How can an antibody grip a surface where greasy side chains lie among charged ones? This largely helical site on BamE, an outer membrane protein assembly factor from Clostridia, offers phenylalanine and leucine alongside glutamates, lysines and glutamines. A binder must cover the nonpolar parts while leaving the polar groups either a partner or access to water.

The target sequence is: MKEFVWKHKKLTVIGFAILFFFSRNIIIHTFSTEKWEKYPENRVDMVDDLLEKNELLGMTKQEVFLLLGQPTENAYFKTENNMVYYLGPERGLIRIDSEWLVLEIQENRVSKVDICRD

The starting antibody Fv is: VH: EVQLVESGGDLVKPGGSLKLSCAASGFDFDDYSMSWVRQTPDKRLEWVATIGRGEYNKYYPDTVKGRFTISRDNAKNTLYLQMSSLKSEDTAMYYCTRDLKSGSYSLYLMEYWGQGTSVTVSS VL: NIMMTQSPSSLAVSAGEKVTMNCKSSQSLSADSDGNYFFAWYQQKPGQSPKLLIYWASTRLSGVPDRFTGSGSGTDFTLTISSVQTEDLAVYYCHQYDFESPATFGGGTKLEIK

Structure prediction before any mutation:
């Protein structure tokens, strides 16, 4: 009785820990417009999901705005014909630079999608 | 019920400073972008500032850029407008607004308006 | 900046009449891929704050009566009230909210009921 109850409690705790880890990992890496706007420094964690689920090539500037919100003000990579989004600190062990999503625009549509480091 | 209650409007001298507050209730505050819009004595409406759902994305017209700062405290459900270097042209009724959402998209247009707080800049 | 010019500046009509008011932008406004323009109409009744009526140029906000119709494209936008009611006494403002330009409002059209 005592070993069975203890073993069931241990398995339940391990089960919740595994579910918590996977649930937290899914939430962090899943793109949403709300999280993108609220947490600009965490965009590096969701940008791959964004690109997988959304074909940015060929979107109009207006569609990009509705999806991603306002481009970043005073962005390092900003030119006359692009939309630039700060993604947060670069991914990896040594995080000196930032990552940026750079969308080149031709004829009101996204013509190129790049992730750049400054 | 959505409520937006502005406060902090006052009579100030040119060059002075003033901080407006907007207490929000009846909705999940951190799910909405928020704006300030002013109505001048001649009844014209002028956009003043917008802040995104987080605390970071802030936008201003050139007329107030560098003088006004929009901010929000999502823990207190409060929107702020810090005004400095005030001019007579800043005399207006200042409205706190909640932007419209369509699904998960913010449209950055003013769905709900408070009653306003009056700012007068005069010698 | 995109200037929004409303006409007429004021008008007076009898209850039940059709009213049309216009808003012209200094530049063609943006639209999404579905043709929804970043354009809105507001109503401000005496002593009240402005109230959003129509967005995307033609989409009525929930609770706005069917007598209010927005239309237009490019630079030319129209608000029509098919059968004016006494409670429609207000100033009507047009508004562009294109993300590439500072948001701007028209000067207003004052509607009076005879």
């Amino acid at each position: 009785m005592k070993e069975f109850v203890w073993k069931h409690k241990k398995l339940t705790v391990i089960g919740f820990a595994i579910l918590f880890f996977f649930s937290r990992n899914i939430i962090i890496h899943t793109f949403s417009t709300e999280k993108w706007e609220k947490y600009p420094e965490n965009r590096v964690d969701m940008v791959d999901d964004l690109l997988e689920k959304n074909e940015l090539l060929g979107m109009t500037k207006q569609e990009v705005f509705l999806l991603l919100g306002q481009p970043t003000e005073n962005a390092y990579f900003k030119t006359e014909n692009n939309m630039v989004y700060y993604l947060g600190p670069e991914r990896g062990l040594i995080r000196i630079d930032s990552e940026w999503l750079v969308l080149e625009i031709q004829e009101n549509r996204v013509s190129k999608v790049d992730i750049c480091r400054d | 019920e959505v409520q937006l209650v502005e406060s902090g409007g006052d009579l100030v001298k040119p060059g002075g400073s003033l901080k407006l507050s907007c207490a929000a209730s009846g909705f999940d505050f951190d799910d909405y972008s928020m704006s300030w819009v002013r109505q001048t004595p001649d009844k014209r409406l002028e956009w003043v500032a917008t802040i995104g759902r987080g605390e970071y994305n802030k936008y201003y017209p050139d007329t107030v850029k560098g003088r006004f700062t929009i901010s929000r405290d999502n823990a207190k459900n409060t929107l702020y407008l810090q005004m400095s270097s005030l001019k007579s042209e800043d005399t207006a009724m200042y409205y706190c607004t909640r932007d419209l959402k369509s699904g998960s998209y913010s449209l950055y247009l003013m769905e709900y308006w408070g009653q306003g707080t009056s700012v007068t800049v005069s010698s | 900046n995109i200037m929004m010019t409303q006409s007429p500046s004021s008008l007076a009509v009898s209850a039940g009449e059709k009213v049309t008011m216009n808003c012209k932008s200094s530049q063609s406004l943006s639209a999404d891929s579905d043709g929804n323009y970043f354009f809105a109409w507001y109503q401000q009744k005496p002593g009240q704050s402005p109230k959003l009526l129509i967005y995307w140029a033609s989409t009525r906000l929930s609770g706005v009566p069917d007598r209010f119709t927005g239309s237009g494209s490019g630079t030319d936008f129209t608000l029509t009230i098919s059968s004016v009611q006494t409670e429609d006494l207000a100033v009507y403002y047009c508004h562009q909210y294109d993300f590439e330009s500072p948001a701007t409002f028209g000067g207003g059209t004052k509607l009076e009921i005879k």

Every effect comes from comparing modelled interfaces, so structures and outcomes alike are computed, not measured. Numbering runs sequentially along each chain; antibody residues are marked VH or VL, and unmarked residues belong to BamE. Each candidate is made from, and compared with, the best design so far, called the parent.

What does VH Arg53→His do in CDR-H2? It is predicted to impair binding, and the parent stays. The arginine lies against Glu34, Glu37 and Lys38, with a salt bridge and a backbone hydrogen bond to Glu37. The shorter, stiffer histidine may fit this helix poorly, but the candidate cannot be placed reliably enough to tell.

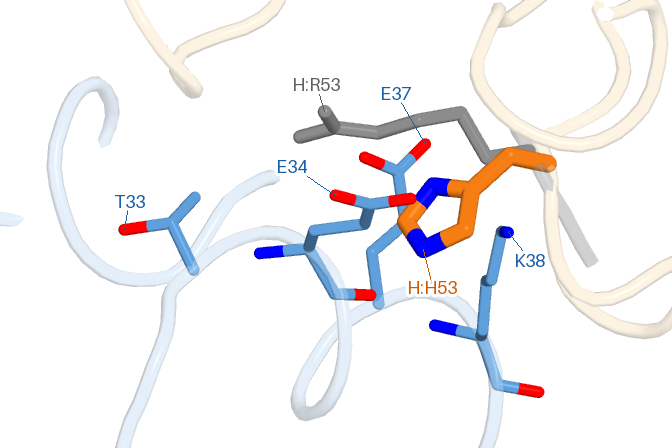
VH Arg53→His is laid onto the parent's pose near Glu34, Glu37 and Lys38, with the old side chain gray, the new one orange and target residues blue. Throughout, dashed lines are the polar contacts of just the one model drawn; the discussion ignores those that don't recur across predictions.

How do VH Asp30→Pro, VH Arg53→Met, VH Tyr105→Arg and VL Glu100→Tyr fare together? The predicted effect is negative, so none is kept. They remove the salt-bridge partners of Lys38, Glu37 and Lys61 at those positions, and put a charge where a ring meets Thr33, Leu66 and Leu67. The resulting pose is uncertain, and no single mutation can be blamed.

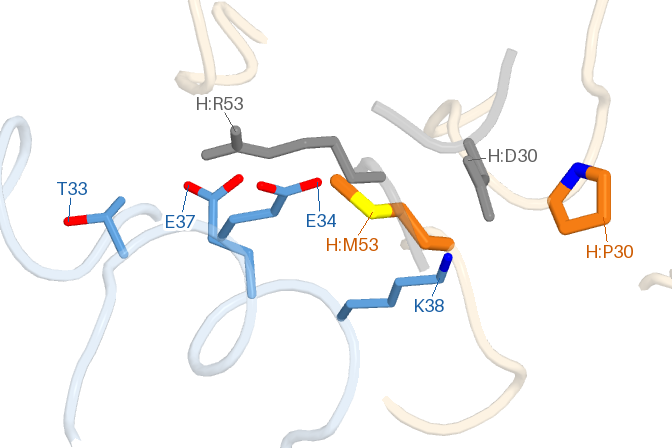
VH Arg53→Met and VH Asp30→Pro appear with Glu34, Glu37 and Lys38.

What about VH Ser33→Tyr in CDR-H1? This candidate is far less likely to bind, by the model, and is dropped. The serine only grazes Glu37, so there is little contact to lose. A bulky ring may crowd the site, although no dependable pose confirms this.

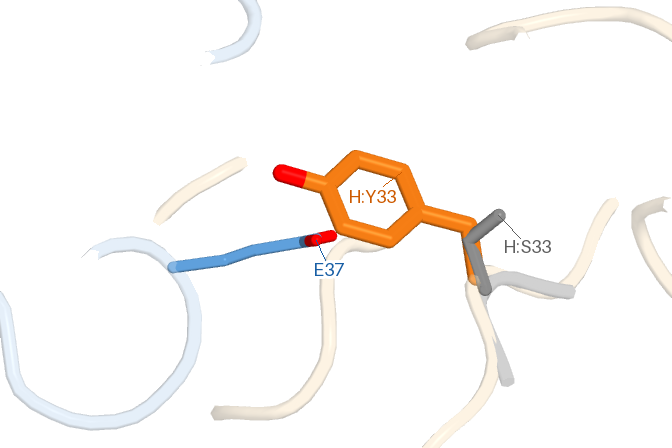
VH Ser33→Tyr is overlaid on the parent's pose beside Glu37.

What follows from VH Tyr105→Ile in CDR-H3? The mutation is predicted to improve binding and enters the parent. Isoleucine keeps the contacts with Thr33 and Leu66 and trades Leu67 for Glu37, while neighbouring VH Ser104 settles against Thr33 and Glu34. A compact nonpolar side chain seems to seat the loop better, even though VH Asp30 and VH Arg53 lose their backbone hydrogen bonds to the target.

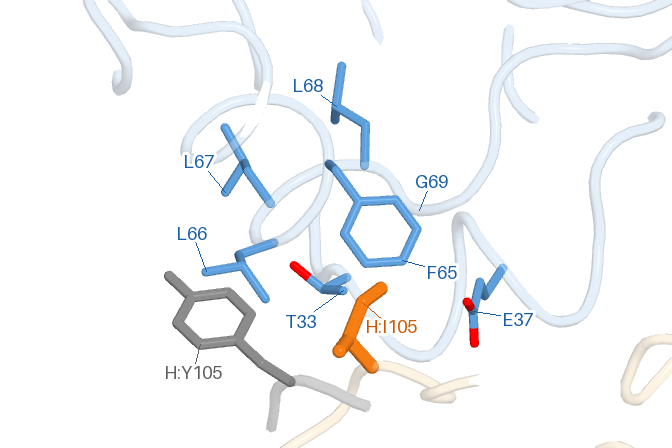
VH Tyr105→Ile is shown among Thr33, Glu37, Leu66 and Leu67.

What if VH Ile105→Tyr comes with VL Ala31→Asp, VL Asp32→Ser and VL Glu100→Asp? The set has a negative predicted effect and is discarded. Tyrosine resumes its earlier contacts and the backbone hydrogen bonds return, but VH Ser104 loses its packing. VL Asp100 still pairs with Lys61, and the other two positions hardly engage the target, so the reversal is a plausible cause.

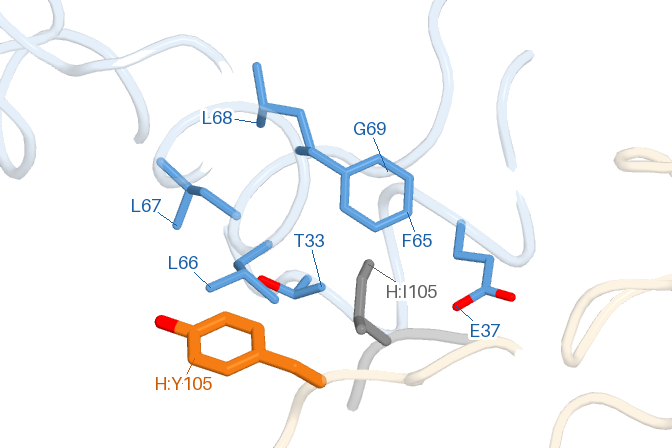
VH Ile105→Tyr is drawn with Thr33, Glu37, Leu66 and Leu67.

What comes of VH Leu107→Arg, VH Tyr108→Ser, VL Ser30→Phe and VL Phe38→Gly? They are predicted to impair binding greatly, leaving the parent in place. The rings resting on Gln70 and Phe65 disappear, as does the serine that hydrogen-bonds to Gln62, and a charge arrives near Phe65 and Leu66. Any of these could matter, and the model settles on no clear arrangement.

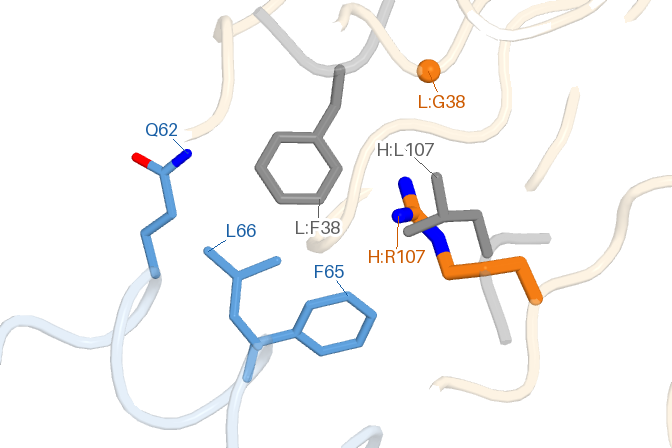
VH Leu107→Arg and VL Phe38→Gly appear beside Gln62, Phe65 and Leu66.

How does VH Tyr59→Leu in CDR-H2 turn out? By the model, binding is less likely, so tyrosine stays. Its ring spans Gln70 and Glu73 in a target loop, whereas leucine reaches only Gln70. The pose also shifts, gaining some contacts but losing those of VH Ser104 and of VL Phe38 with Phe65, which suggests that the ring helps orient the antibody.

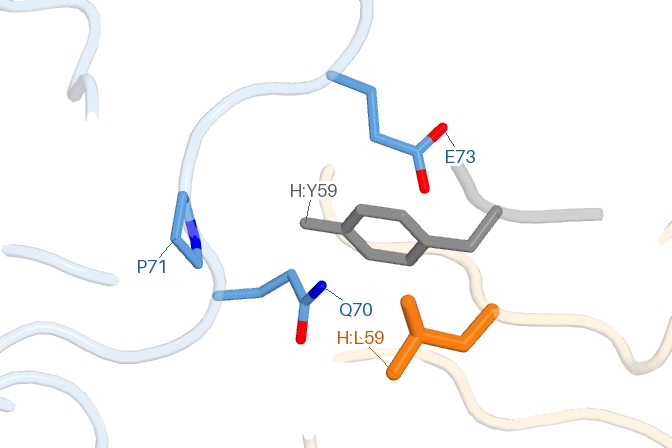
VH Tyr59→Leu is shown with Gln70, Pro71 and Glu73.

What is the effect of VH Ser104→Ala, VH Ile105→Asn, VL Ala31→Asn and VL Phe99→Gln? The prediction is strongly negative, and the parent stands. VL Phe99, in CDR-L3, nestles among Lys61, Gln62, Phe65 and Met83, while VH Ile105 rests on Leu66. Polar amides probably suit these spots poorly, but the mutations are not separated and their new contacts are unresolved.

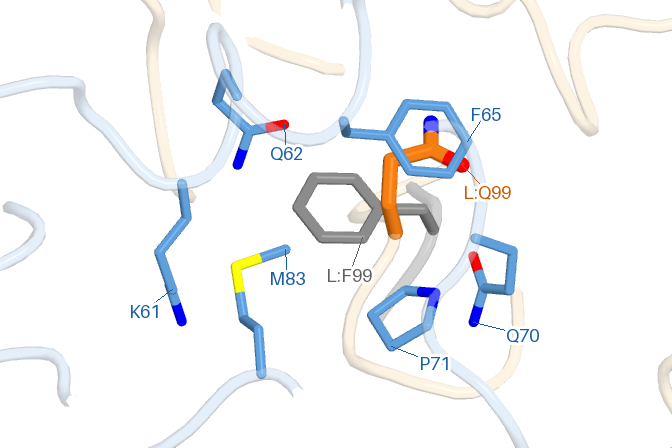
VL Phe99→Gln is drawn among Lys61, Gln62, Phe65 and Met83.

And VH Arg53→Gln? Its predicted effect is positive, and this candidate becomes the parent. The salt bridge to Glu37 gives way to packing against Lys38, so that charge pair is dispensable. A neutral, flexible amide may sit more comfortably than arginine beside a positive lysine.

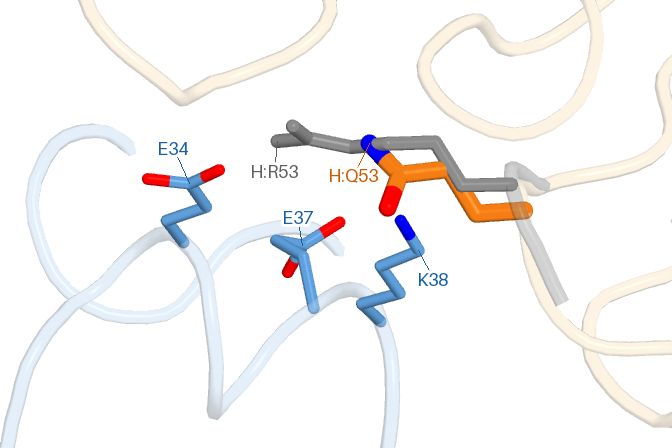
VH Arg53→Gln appears with Glu34, Glu37 and Lys38.

What does VL Ala103→Arg do in CDR-L3? Predicted binding is essentially unchanged, and alanine is retained. Alanine has no lasting contact with the target, and even the long arginine only brushes Gln70. Elsewhere, VH Tyr56 gains contact with Pro40 while VL Phe99 loses Met83.

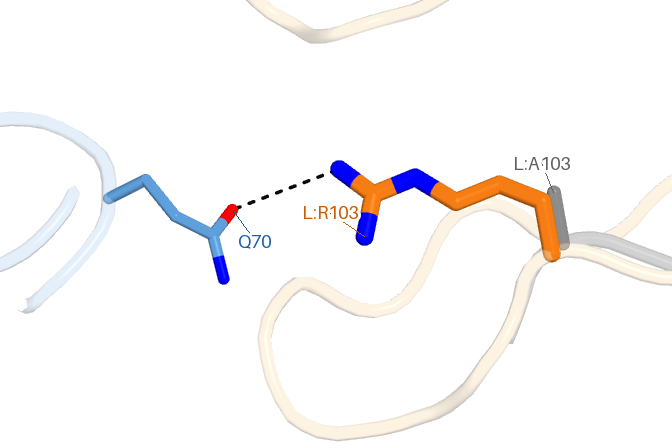
VL Ala103→Arg is shown near Gln70.

How does a candidate with VH Tyr59→Phe, VL Ala31→Val, VL Ser33→Leu and VL Phe99→Tyr compare? It is much less likely to bind, by the model, and is set aside. VH Phe59 preserves its packing and VL Leu33 adds some on Glu63 and Leu66. VL Tyr99, however, loses Lys61, Gln62 and Met83, and VL Trp56 leaves Leu66. The added hydroxyl may not fit at VL position 99, though it is not tested alone.

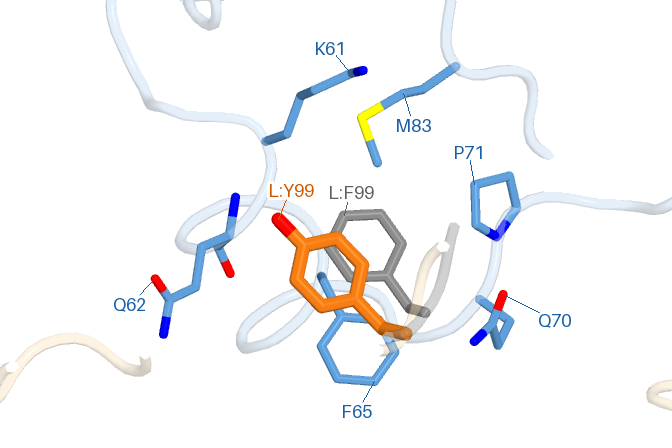
VL Phe99→Tyr appears among Lys61, Gln62, Phe65 and Met83.

What happens with VH Ser104→Asn, VH Ile105→Glu, VH Tyr108→Leu and VL Ser30→Gln? These mutations are predicted to impair binding severely, and none carries forward. The parent's residues cover Thr33, Glu34, Glu37, Gln62, Phe65, Leu66 and Gln70. A new carboxylate near Glu37 and nonpolar Leu66 looks unfavorable, but without a trustworthy pose it is only one possible cause.

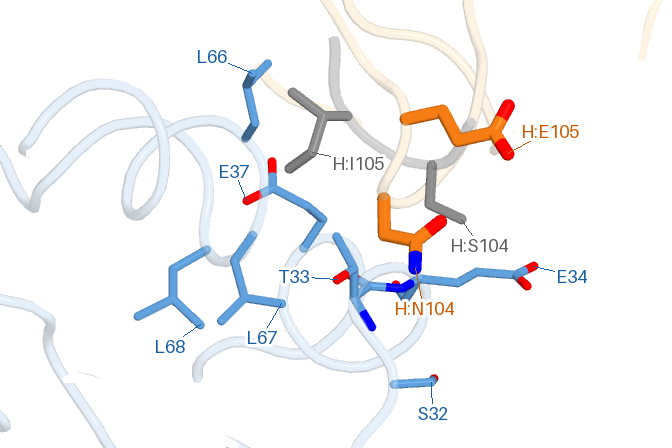
VH Ile105→Glu and VH Ser104→Asn are laid onto the parent's pose near Thr33, Glu34, Glu37 and Leu66.

What about VH Asp30→Glu in CDR-H1? The predicted effect is about neutral, so aspartate remains. Both acids form a salt bridge with Lys38, and the longer glutamate also leans against it, to no evident advantage.

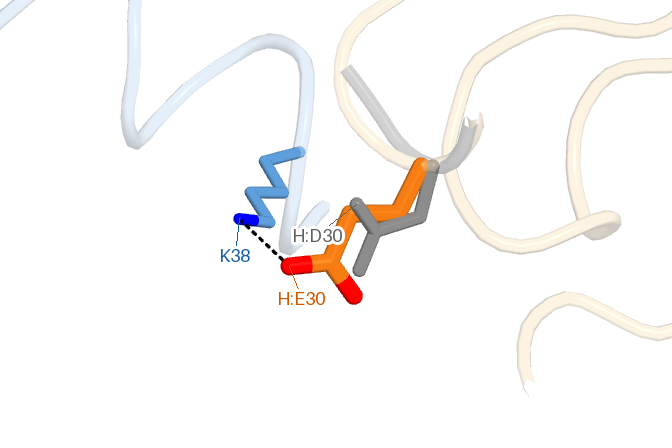
VH Asp30→Glu is drawn beside Lys38.

How does VL Phe38→Tyr fare in CDR-L1? The model makes binding less likely, and phenylalanine stays. It contacts both Gln62 and Phe65, whereas tyrosine keeps only Phe65, and VL Ser30 also stops packing against Gln62. The hydroxyl may disturb the fit around that glutamine.

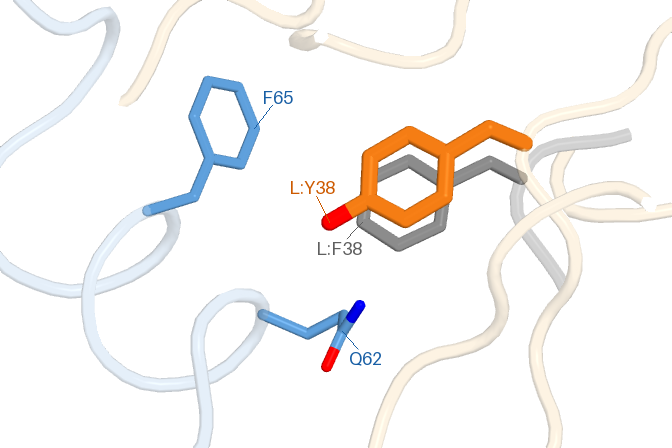
VL Phe38→Tyr is shown with Gln62 and Phe65.

What results from VL Phe99→Leu? The predicted effect is strongly negative, and the mutation is dropped. Leucine still meets Gln62 and Phe65 but loses Lys61, Met83 and the backbone hydrogen bond to Gln70, while VL Trp56 parts from Leu66. Being nonpolar is apparently not enough here, and the size and flat shape of the ring seem to matter.

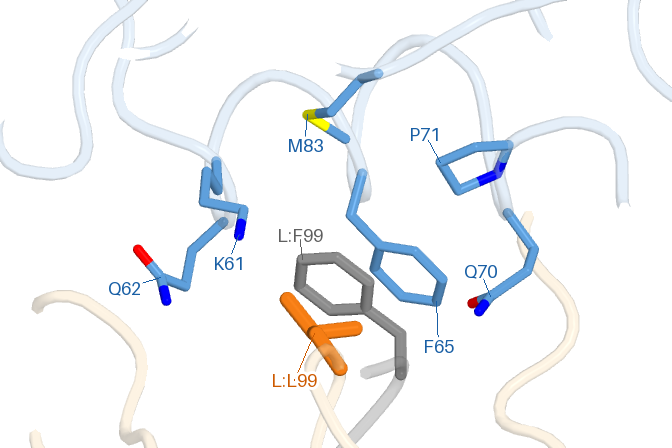
VL Phe99→Leu appears with Lys61, Gln62, Phe65, Gln70 and Met83.

What do VH Ser33→Gln, VH Gly52→Ala, VH Tyr56→Ile and VL Ser33→Asp do together? They are predicted to improve binding, and all enter the parent. VH Ile56 rests on Pro40, where tyrosine makes no steady contact, VH Ala52 grazes Glu37, and VH Gln33 stays clear of the target. VL Asp33 meets Glu63 despite their like charges. Glu37 gains hydrogen bonds from VH Gln53 and VH Ser106. These gains may outweigh the loss of a salt bridge from VH Lys65 to Glu73 and of VH Ile105's contact with Phe65, but no mutation can be credited alone.

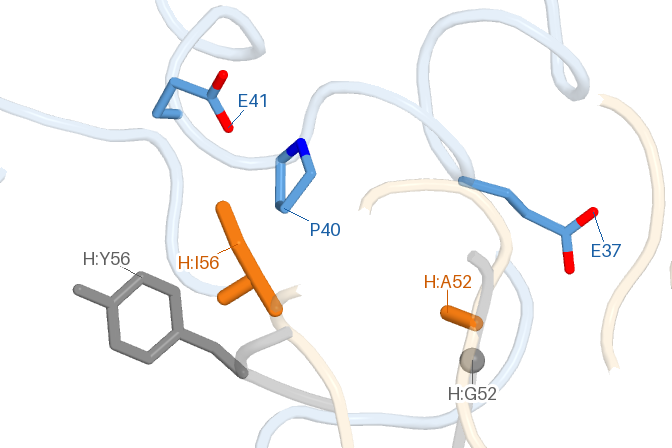
VH Tyr56→Ile and VH Gly52→Ala are drawn with Glu37, Pro40 and Glu41.

And VH Ser106→Asn in CDR-H3? It is predicted to impair binding, so serine is kept. Serine hydrogen-bonds to Glu37, including through the backbone, while asparagine only skims Glu37 and Phe65. VH Gln53 loses its hydrogen bond to Glu37 too, suggesting that the larger amide disrupts a shared polar network.

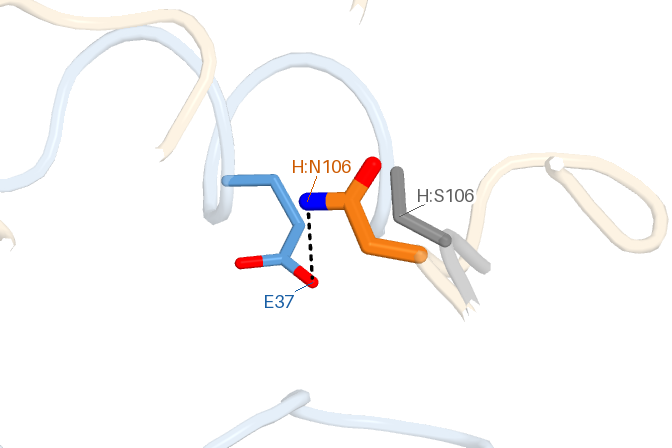
VH Ser106→Asn is shown beside Glu37.

The best design overall is: VH: EVQLVESGGDLVKPGGSLKLSCAASGFDFDDYQMSWVRQTPDKRLEWVATIAQGEINKYYPDTVKGRFTISRDNAKNTLYLQMSSLKSEDTAMYYCTRDLKSGSISLYLMEYWGQGTSVTVSS VL: NIMMTQSPSSLAVSAGEKVTMNCKSSQSLSADDDGNYFFAWYQQKPGQSPKLLIYWASTRLSGVPDRFTGSGSGTDFTLTISSVQTEDLAVYYCHQYDFESPATFGGGTKLEIK

It carries VH Ser33→Gln, VH Gly52→Ala, VH Arg53→Gln, VH Tyr56→Ile, VH Tyr105→Ile and VL Ser33→Asp. By the model it is far more likely to bind than the starting antibody, although confidence in its predicted interface is only moderate.

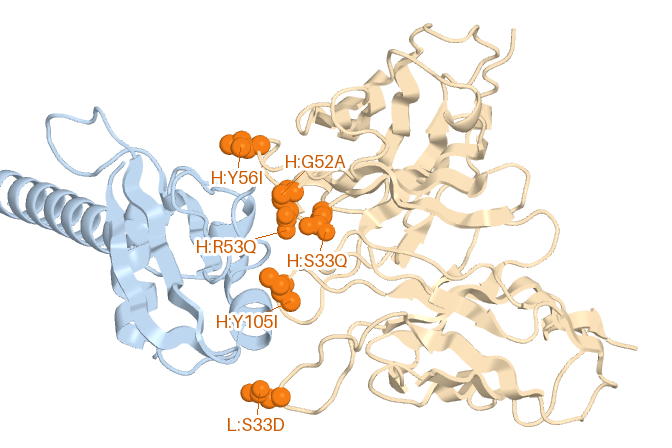
The whole final complex shows the target in pale blue, the antibody in pale orange and the side chains that differ from the start as orange spheres.

What, then, does this target want from a binder? Around Phe65 and Leu66, the predictions favor closely fitted nonpolar side chains: phenylalanine at VL 99 and VL 38, and isoleucine at VH 105, with VL Trp56 alongside. They also favor an aromatic ring at VH 59 across Gln70 and Glu73. At Glu37 they prefer neutral hydrogen-bond donors, namely glutamine at VH 53 and a small serine at VH 106. Either acid at VH 30 serves for Lys38. VH Ile56 on Pro40, VH Tyr108 on Phe65 and Gln70, VL Ser30 on Gln62 and VL Glu100 on Lys61 belong to the favored interface, though none is tested alone.

The predictions argue against tyrosine at VH 33 or VL 38, histidine at VH 53, asparagine at VH 106, and leucine in place of the ring at VH 59 or VL 99. With less certainty, because the evidence comes from combined mutations, they also discourage polar or charged side chains at VH 105 and added polarity at VL 99.